An aspartate near the end of the target chain stood out in the site, its negative charge sitting at the rim of a largely hydrophobic helical surface. The target was chorismate mutase from Xanthobacter, and the binder was a 63-residue miniprotein with two helices. All structures and binding outcomes here were computed, and none was tested by experiment.

Target sequence: MAGLNDVPDALKAARDRIDDIDSRLIALIQERFGVAAGVVEIKRKAGLPALLQDRVDEVLDHVEALGRARGLPEGVARDLWRVLISATIDFENSRL

Starting binder sequence: MDEMSEEELVLQQALALARALELYMEEQERRDPSGEARRRRREAREAARRLRRRYREVMRRRR

This is the structural model for those sequences.
């Protein structure tokens, strides 16, 4: 009974929190791409390609460890970052 | 959300982000279709498919 009367408010609150989290995630991703934009000039001067496989592997291992520490299911952080890193490499290549 | 497990919620968020990034990469493929980039994007799409498969497995266990 209390659940029926409170479900709209509790659900609305959860949706508001998710929306706030999503907004902050997008802002962080934009910031991450902003850093990548600065890195393009560094790579250009050093004659480095956008894709540096050893660094990609290091980042993937790092985010998987972070995910494990936070209780994410195994593999989720790594798979997500593989997509994000691939998009970041496309972004860098478009500017190199 | 009221009946979603933590694992289900995590996977839904990961899938939403992965879809947005896949769309960006699809646009870039039209502009830079090199074979190396195509292989890298294929690996990323496979990672996104693994996320989707894991989500379906979580949903199947709720029977």
């Amino acid at each position: 009974m209390a659940g029926l009367n409170d479900v709209p408010d509790a659900l609305k609150a959860a949706r508001d929190r998710i929306d706030d989290i999503d907004s902050r995630l997008i802002a962080l991703i934009q910031e991450r791409f902003g850093v990548a934009a600065g890195v393009v000039e560094i790579k250009r001067k050093a004659g480095l390609p956008a894709l540096l496989q050893d660094r990609v592997d290091e980042v993937l291992d790092h985010v998987e460890a972070l995910g494990r520490a936070r209780g994410l299911p195994e593999g989720v952080a790594r798979d997500l970052w593989r997509v994000l890193i691939s998009a970041t490499i496309d972004f860098e290549n478009s500017r190199l | 959300m009221d009946e979603m497990s933590e694992e289900e919620l995590v996977l839904q968020q990961a899938l939403a982000l992965a879809r947005a990034l896949e769309l960006y990469m699809e646009e870039q493929e039209r502009r830079d279709p090199s074979g190396e980039a195509r292989r890298r994007r294929r690996e990323a799409r496979e990672a996104a498919r693994r996320l989707r498969r894991r989500y379906r497995e979580v949903m199947r266990r709720r029977r």

That aspartate, target Asp90, formed salt bridges with Arg40 and Arg41 of the binder's second helix, which continued past target Arg82 and Asp79. The binder's first helix laid Leu17, Leu21 and Tyr24 across target Ile29, Phe33, Leu80, Ala87 and Phe91. Each design was made from and compared with the baseline, meaning the best binder so far.

Design 1 carried p.Met1Ser, p.Glu26Ala and p.Arg40Asn and was predicted to bind more weakly than the starting binder. Of the replaced residues, only Arg40 had engaged the target steadily, hydrogen bonding to its Ser86, lying against its Ile89 and pairing with its Asp90. Asparagine is shorter and uncharged, a plausible cause, although the variant's placement was too uncertain to show new contacts.

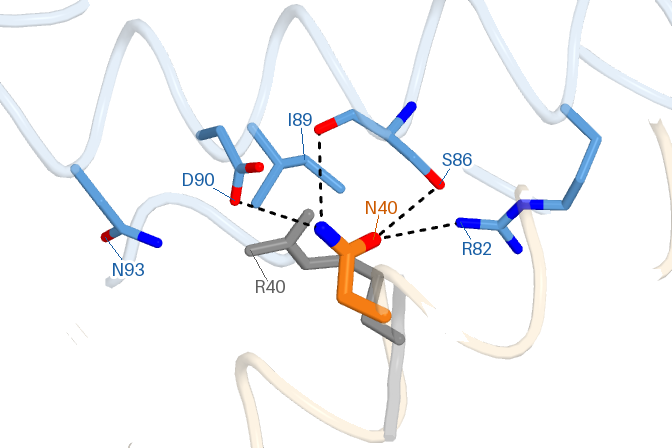
Binder p.Arg40Asn, with the old side chain in gray, the new one in orange, and target residues including Ser86, Ile89 and Asp90 in blue. These views use one predicted model apiece and draw its polar contacts as dashes; the discussion ignores those that don't recur across predictions.

Design 2 combined p.Arg40Tyr and p.Arg50Tyr, which were expected to reduce affinity sharply. The binder's Arg40 and Arg50 had paired with target Asp90 and Asp79, respectively. No reliable complex emerged, perhaps because neutral aromatic rings could not supply the charge that complemented these aspartates.

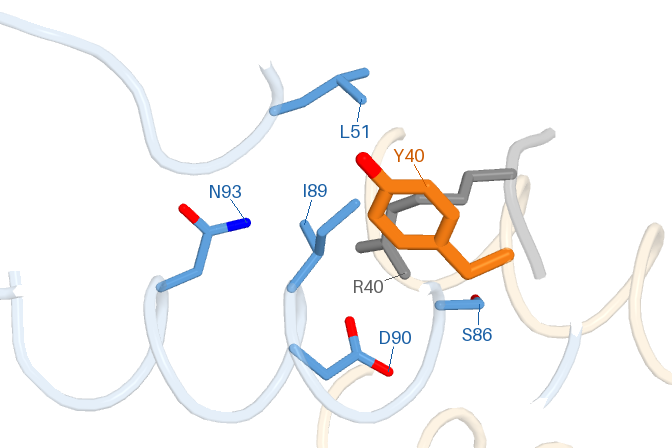
Binder p.Arg40Tyr, overlaid on the baseline pose near target Ser86, Ile89 and Asp90.

With p.Arg40Thr and p.Ala47Lys, the predicted effect in design 3 was strongly negative. The binding arrangement was unresolved. Threonine lacks the reach and charge that had tied binder Arg40 to target Asp90. Binder Ala47 had nestled against target Asp79 and Arg82, where lysine may have been crowded or repelled by the arginine.

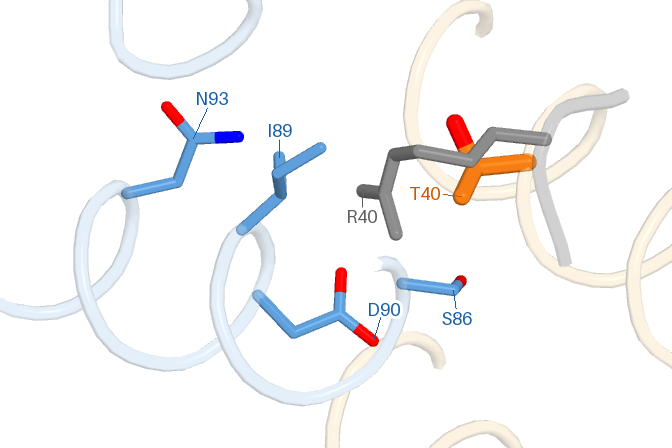
Binder p.Arg40Thr on the baseline pose, with target Ser86, Ile89, Asp90 and Asn93.

Design 4 introduced p.Asp32Asn, p.Ala44Ile and p.Ala47Met and was predicted to bind much more weakly. In the binder, loop residue Asp32 had made no lasting contact, whereas Ala44 had grazed target Arg82, Val83 and Ser86, one turn from Ala47. Enlarging both alanines may have held the helix away from the target, though no trustworthy pose was available to check this.

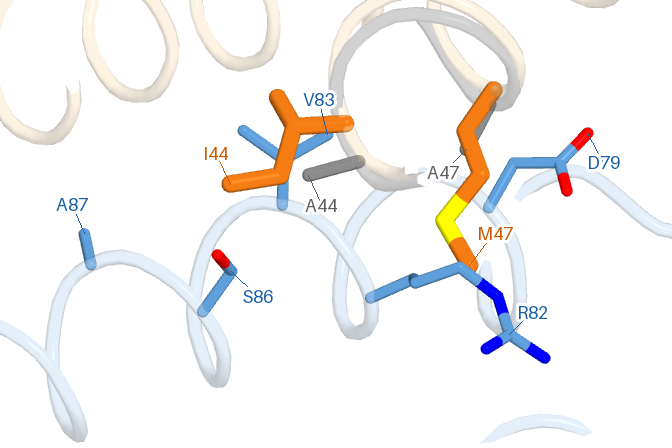
Binder p.Ala47Met and p.Ala44Ile, superimposed on the baseline pose beside target Asp79, Arg82, Val83 and Ser86.

The replacements in design 5, p.Met25Leu, p.Ala44Leu and p.Arg54Tyr, were predicted to diminish binding greatly. Binder Met25 had rested on target Ser86 and Ala87, and binder Arg54 had hydrogen bonded to the backbone of target Glu74. The variant could not be placed with confidence. Disturbing either contact, or again adding bulk at binder position 44, could have been responsible.

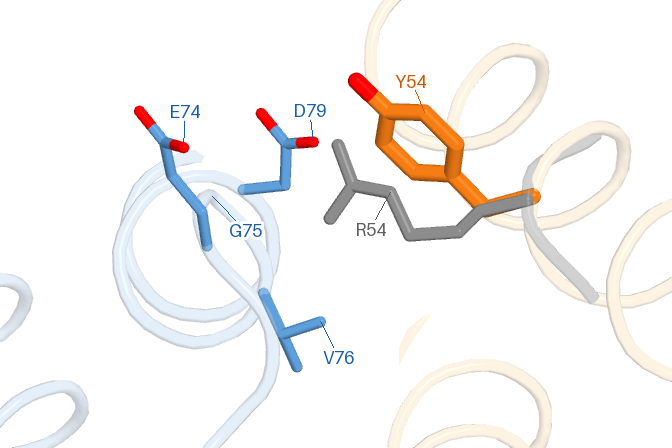
Binder p.Arg54Tyr, laid over the baseline pose next to target Glu74, Gly75, Val76 and Asp79.

Design 6, with p.Ala18Leu, p.Met25Asn and p.Arg50Trp, was predicted to bind far more weakly. Its geometry was uncertain, but tryptophan could not have kept binder Arg50's salt bridge to target Asp79. Asparagine offered less nonpolar surface to target Ala87, and leucine may have been too long where binder Ala18 had brushed target Leu80 and Val83.

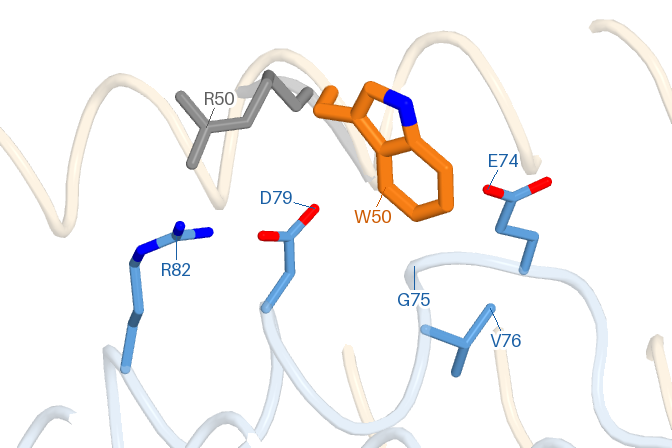
Binder p.Arg50Trp with target Val76, Asp79 and Arg82.

In design 7, p.Gln13Ile and p.Met25Leu were expected to reduce affinity substantially. Binder Gln13 had lightly touched target Ile18 and Asp22, and isoleucine offered that aspartate no polar partner. Branched leucine may also have fitted target Ser86 and Ala87 less well than flexible methionine. Neither idea could be checked without a dependable pose, and the starting binder remained the baseline.

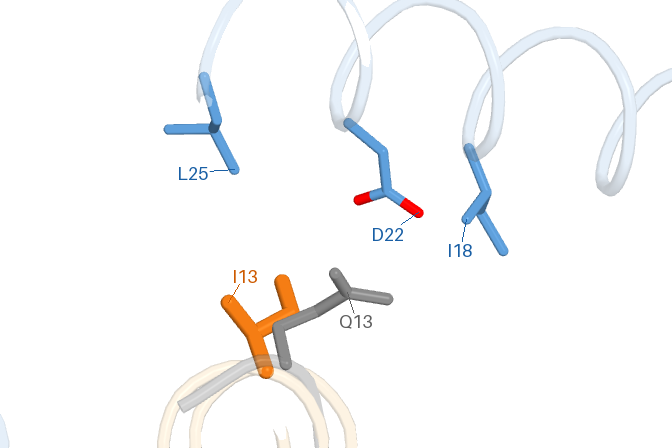
Binder p.Gln13Ile, overlaid on the baseline pose by target Ile18, Asp22 and Leu25.

Design 8 paired p.Val10Met with p.Leu17Ile and was predicted to bind more tightly. Binder Met10 kept valine's contact with target Leu72 and also reached target Pro73. Binder Ile17 retained leucine's partners, target Ile29 and Leu80, while the unchanged binder Ala18 settled against target Val83. Fuller hydrophobic packing was the likely benefit, although neither replacement was tested alone. Both entered the baseline.

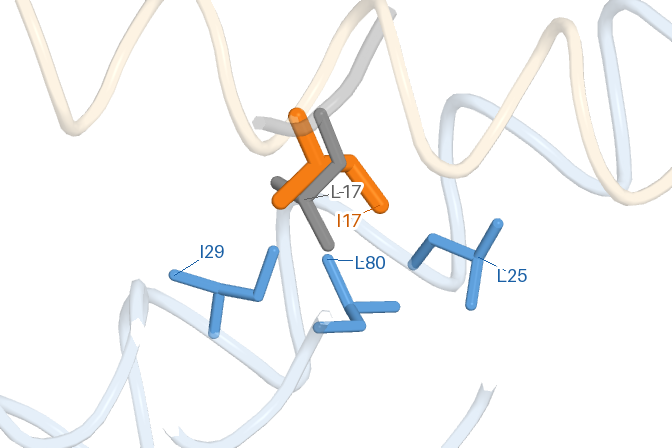
Binder p.Leu17Ile among target Leu25, Ile29 and Leu80.

For design 9, comprising p.Gln12Glu, p.Gln13Thr and p.Arg31Ile, the predicted effect was negative. Binder Thr13 preserved the hydrogen bond to target Asp22 that glutamine made in the new baseline. Binder Glu12 gained a glancing contact with target Ile18, and position 31 lost one with target Ser94. These small shifts did not explain the result.

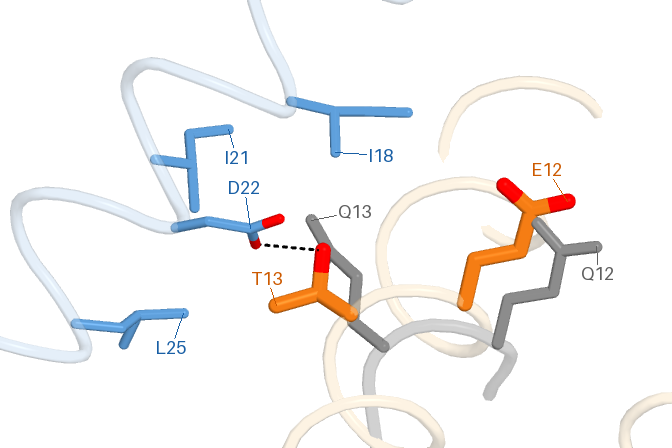
Binder p.Gln13Thr and p.Gln12Glu near target Ile18, Ile21, Asp22 and Leu25.

Design 10 brought together p.Ala14Glu, p.Ala44Tyr and p.Ala47Asn, which were predicted to diminish binding severely. All three binder alanines had faced the target helix bearing Leu80 and Arg82. No convincing complex was obtained, and either a charge beside that leucine or extra bulk on the binder's second helix could have interfered.

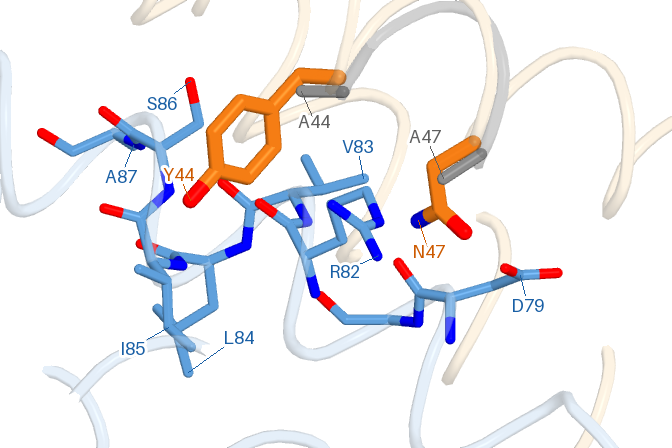
Binder p.Ala47Asn and p.Ala44Tyr on the baseline pose, alongside target Asp79, Arg82, Val83 and Ser86.

Carrying p.Gln13Ala, p.Ile17Val and p.Ala18Arg, design 11 was predicted to bind much more weakly. Its placement was doubtful, so the explanation rested on the old contacts. Alanine could not keep the side-chain hydrogen bond to target Asp22, valine offered less surface to target Ile29 and Leu80, and arginine brought a large charged group toward hydrophobic target Val83.

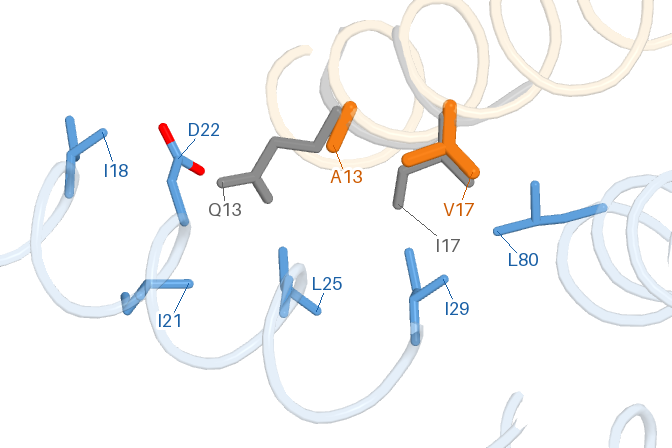
Binder p.Ile17Val and p.Gln13Ala with target Asp22, Leu25, Ile29 and Leu80.

Design 12 contained p.Ala14Ser, p.Ala18Lys and p.Arg54Phe, together expected to reduce affinity markedly. The first two added polarity opposite target Leu80 and Val83, where burying it would probably be costly. Phenylalanine could not reproduce binder Arg54's hydrogen bond to the target Glu74 backbone. The new contacts remained undetermined.

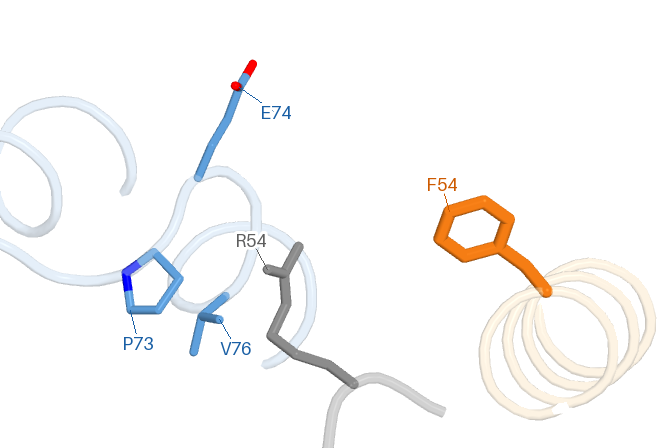
Binder p.Arg54Phe, superimposed on the baseline pose near target Pro73, Glu74 and Val76.

The predicted effect of p.Arg31His, p.Arg40Lys and p.Ala47Lys in design 13 was strongly negative. Binder Arg31 had only skimmed target Ser94. Lysine kept the charge at binder position 40 but lacked arginine's broad hydrogen-bonding group, which may have mattered for engaging target Ser86 and Asp90 together. With no reliable pose, and binder Ala47 enlarged as well, the design did not settle whether lysine could stand in for arginine.

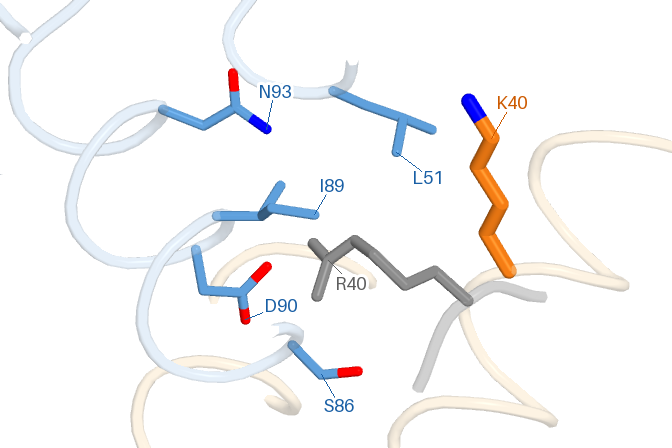
Binder p.Arg40Lys beside target Ser86, Ile89 and Asp90.

Design 14, bearing p.Asp2Glu and p.Arg39Ala, left predicted binding essentially unchanged. Neither binder position made a persistent target contact before or after. Arg39 thus appeared dispensable, despite lying next to the closely engaged Arg40. The replacements were not kept.

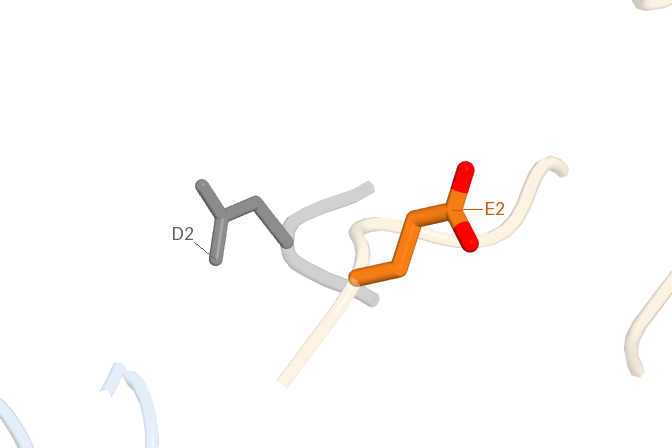
Binder p.Asp2Glu, with the old binder laid onto the new pose and no target residue near enough to draw.

With p.Met10Val and p.Tyr24Phe, design 15 was predicted to bind more weakly. Returning binder position 10 to valine kept the contact with target Leu72 but lost that with target Pro73. Binder Phe24 lay against target Ala87 and Phe91 as tyrosine had, and binder Gln13 gained contact with target Leu25. The result was consistent with a benefit from methionine's reach, though the missing tyrosine hydroxyl could also have counted.

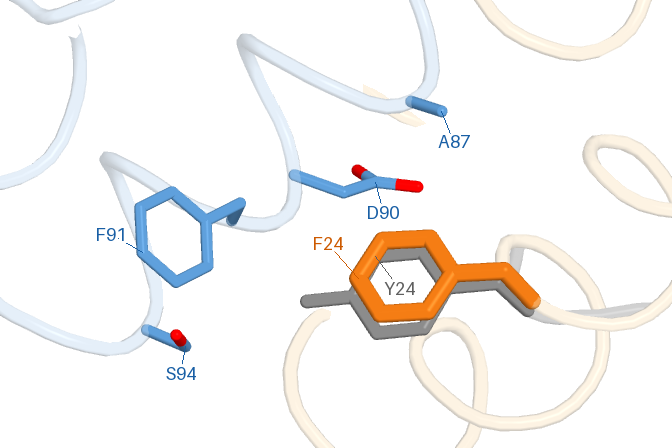
Binder p.Tyr24Phe with target Ala87, Asp90, Phe91 and Ser94.

Design 16 introduced p.Met4Leu, p.Ala20Glu and p.Glu26Ala, which were predicted to boost binding greatly. None of these binder positions touched the target steadily in either structure, so the contacts offered no explanation. Notably, p.Glu26Ala had also been part of design 1, showing how little a combined outcome said about each member. All three were carried into the baseline.

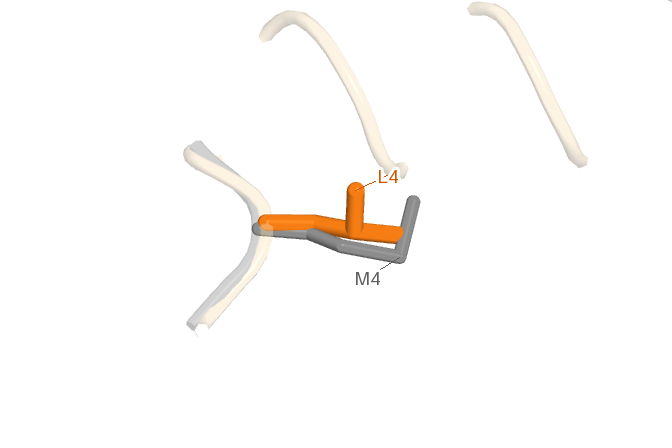
Binder p.Met4Leu, with no target residue close enough to be shown.

In design 17, p.Gln13Met and p.Leu21Ile had a strongly negative predicted effect. Binder Leu21 had sat among target Phe33, Val83, Leu84 and Ala87. Isoleucine has the same size but branches nearer the backbone, which may have spoiled that fit. Methionine was also a poor substitute for binder Gln13 as a hydrogen-bond partner of target Asp22. The complex was poorly defined, and the two effects could not be separated.

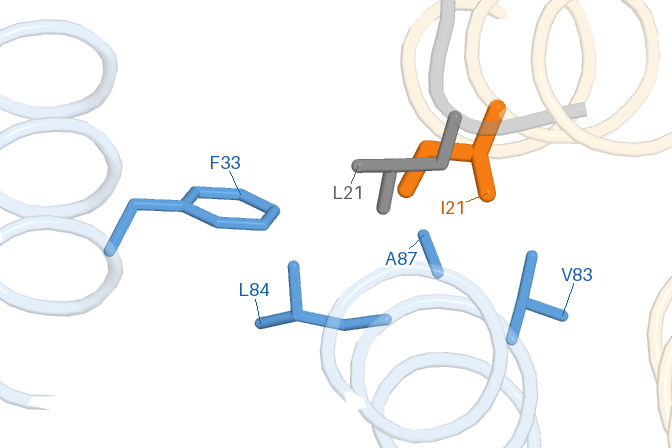
Binder p.Leu21Ile among target Phe33, Val83, Leu84 and Ala87.

Design 18 combined p.Gln13Thr, p.Ala16Lys and p.Ala18Val, a set expected to enhance affinity. Binder position 13 exchanged its hydrogen bond to target Asp22 for packing against target Leu25, while Lys16 formed a salt bridge with that aspartate from a previously unengaged binder position. Binder Val18 maintained contact with target Val83. Elsewhere, binder Arg54 gained contact with target Pro73 and lost a salt bridge to target Asp79. Since threonine had also appeared in design 9, any benefit from it may have depended on lysine taking over target Asp22. This became the baseline.

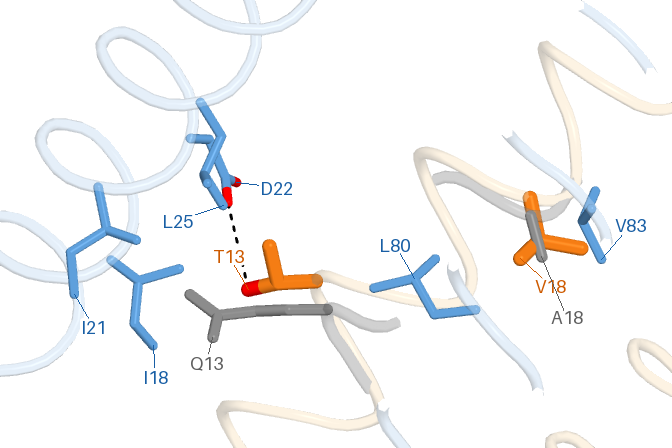
Binder p.Gln13Thr and p.Ala18Val with target Asp22, Leu25, Leu80 and Val83.

Design 19 carried p.Leu4Pro and p.Leu51Gly and was predicted to bind far more weakly. Binder Leu51 had pressed against target Val76, Asp79 and Leu80, and glycine kept none of this packing. In the binder's opening loop, position 4 lost a faint contact with target Ile18 and Met1 left target Leu11, while binder Arg54 regained its salt bridge to target Asp79. The lost leucine packing and glycine's poor helix propensity seemed the likeliest causes, though proline may have contributed.

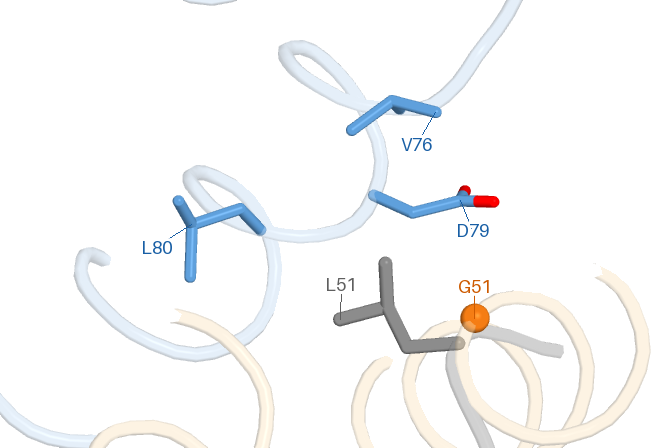
Binder p.Leu51Gly opposite target Val76, Asp79 and Leu80.

Design 18 was the best overall, with a confidently modeled interface, and was predicted to bind far more tightly than the starting binder. It retained p.Met4Leu, p.Val10Met, p.Gln13Thr, p.Ala16Lys, p.Leu17Ile, p.Ala18Val, p.Ala20Glu and p.Glu26Ala.

Final binder sequence: MDELSEEELMLQTALKIVRELELYMAEQERRDPSGEARRRRREAREAARRLRRRYREVMRRRR

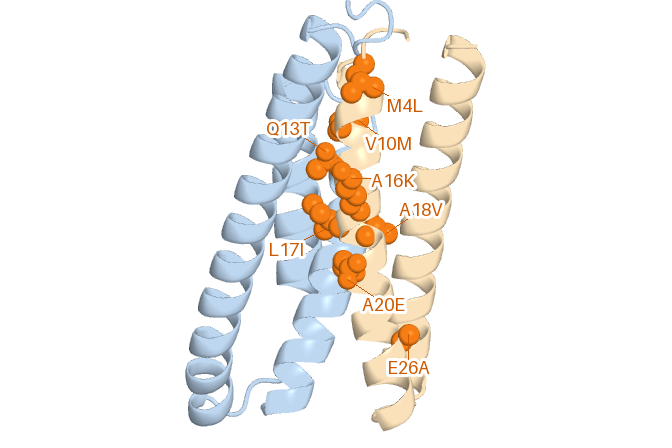
The whole final complex, with the target in pale blue, the binder in pale orange and side chains that differ from the start as orange spheres.

The predictions favored a continuous hydrophobic binder face, although every design changed several residues and the largest gain had no explanation in the contacts. That face comprised Met10 by target Leu72 and Val76, Ile17 by target Leu25 and Ile29, Leu21 by target Phe33, Tyr24 and Met25 over target Ala87, and Leu51 against target Val76 and Leu80. Around it, they favored positive side chains opposite the target's aspartates: Lys16 for target Asp22, Arg50 for target Asp79, and Arg40 and Arg41 for target Asp90. Binder Thr13 lay against target Leu25, and binder Arg54 hydrogen bonded to the target Glu74 backbone.

Where the helices approached closely, the predictions favored small binder residues, with alanine at positions 14, 44 and 47 and alanine or valine at 18. They disfavored combinations that put long or charged side chains at those positions, replaced binder Arg40 or Met25, made binder Arg50 or Arg54 aromatic, altered the branching of binder Leu21, or removed the side chain of binder Leu51.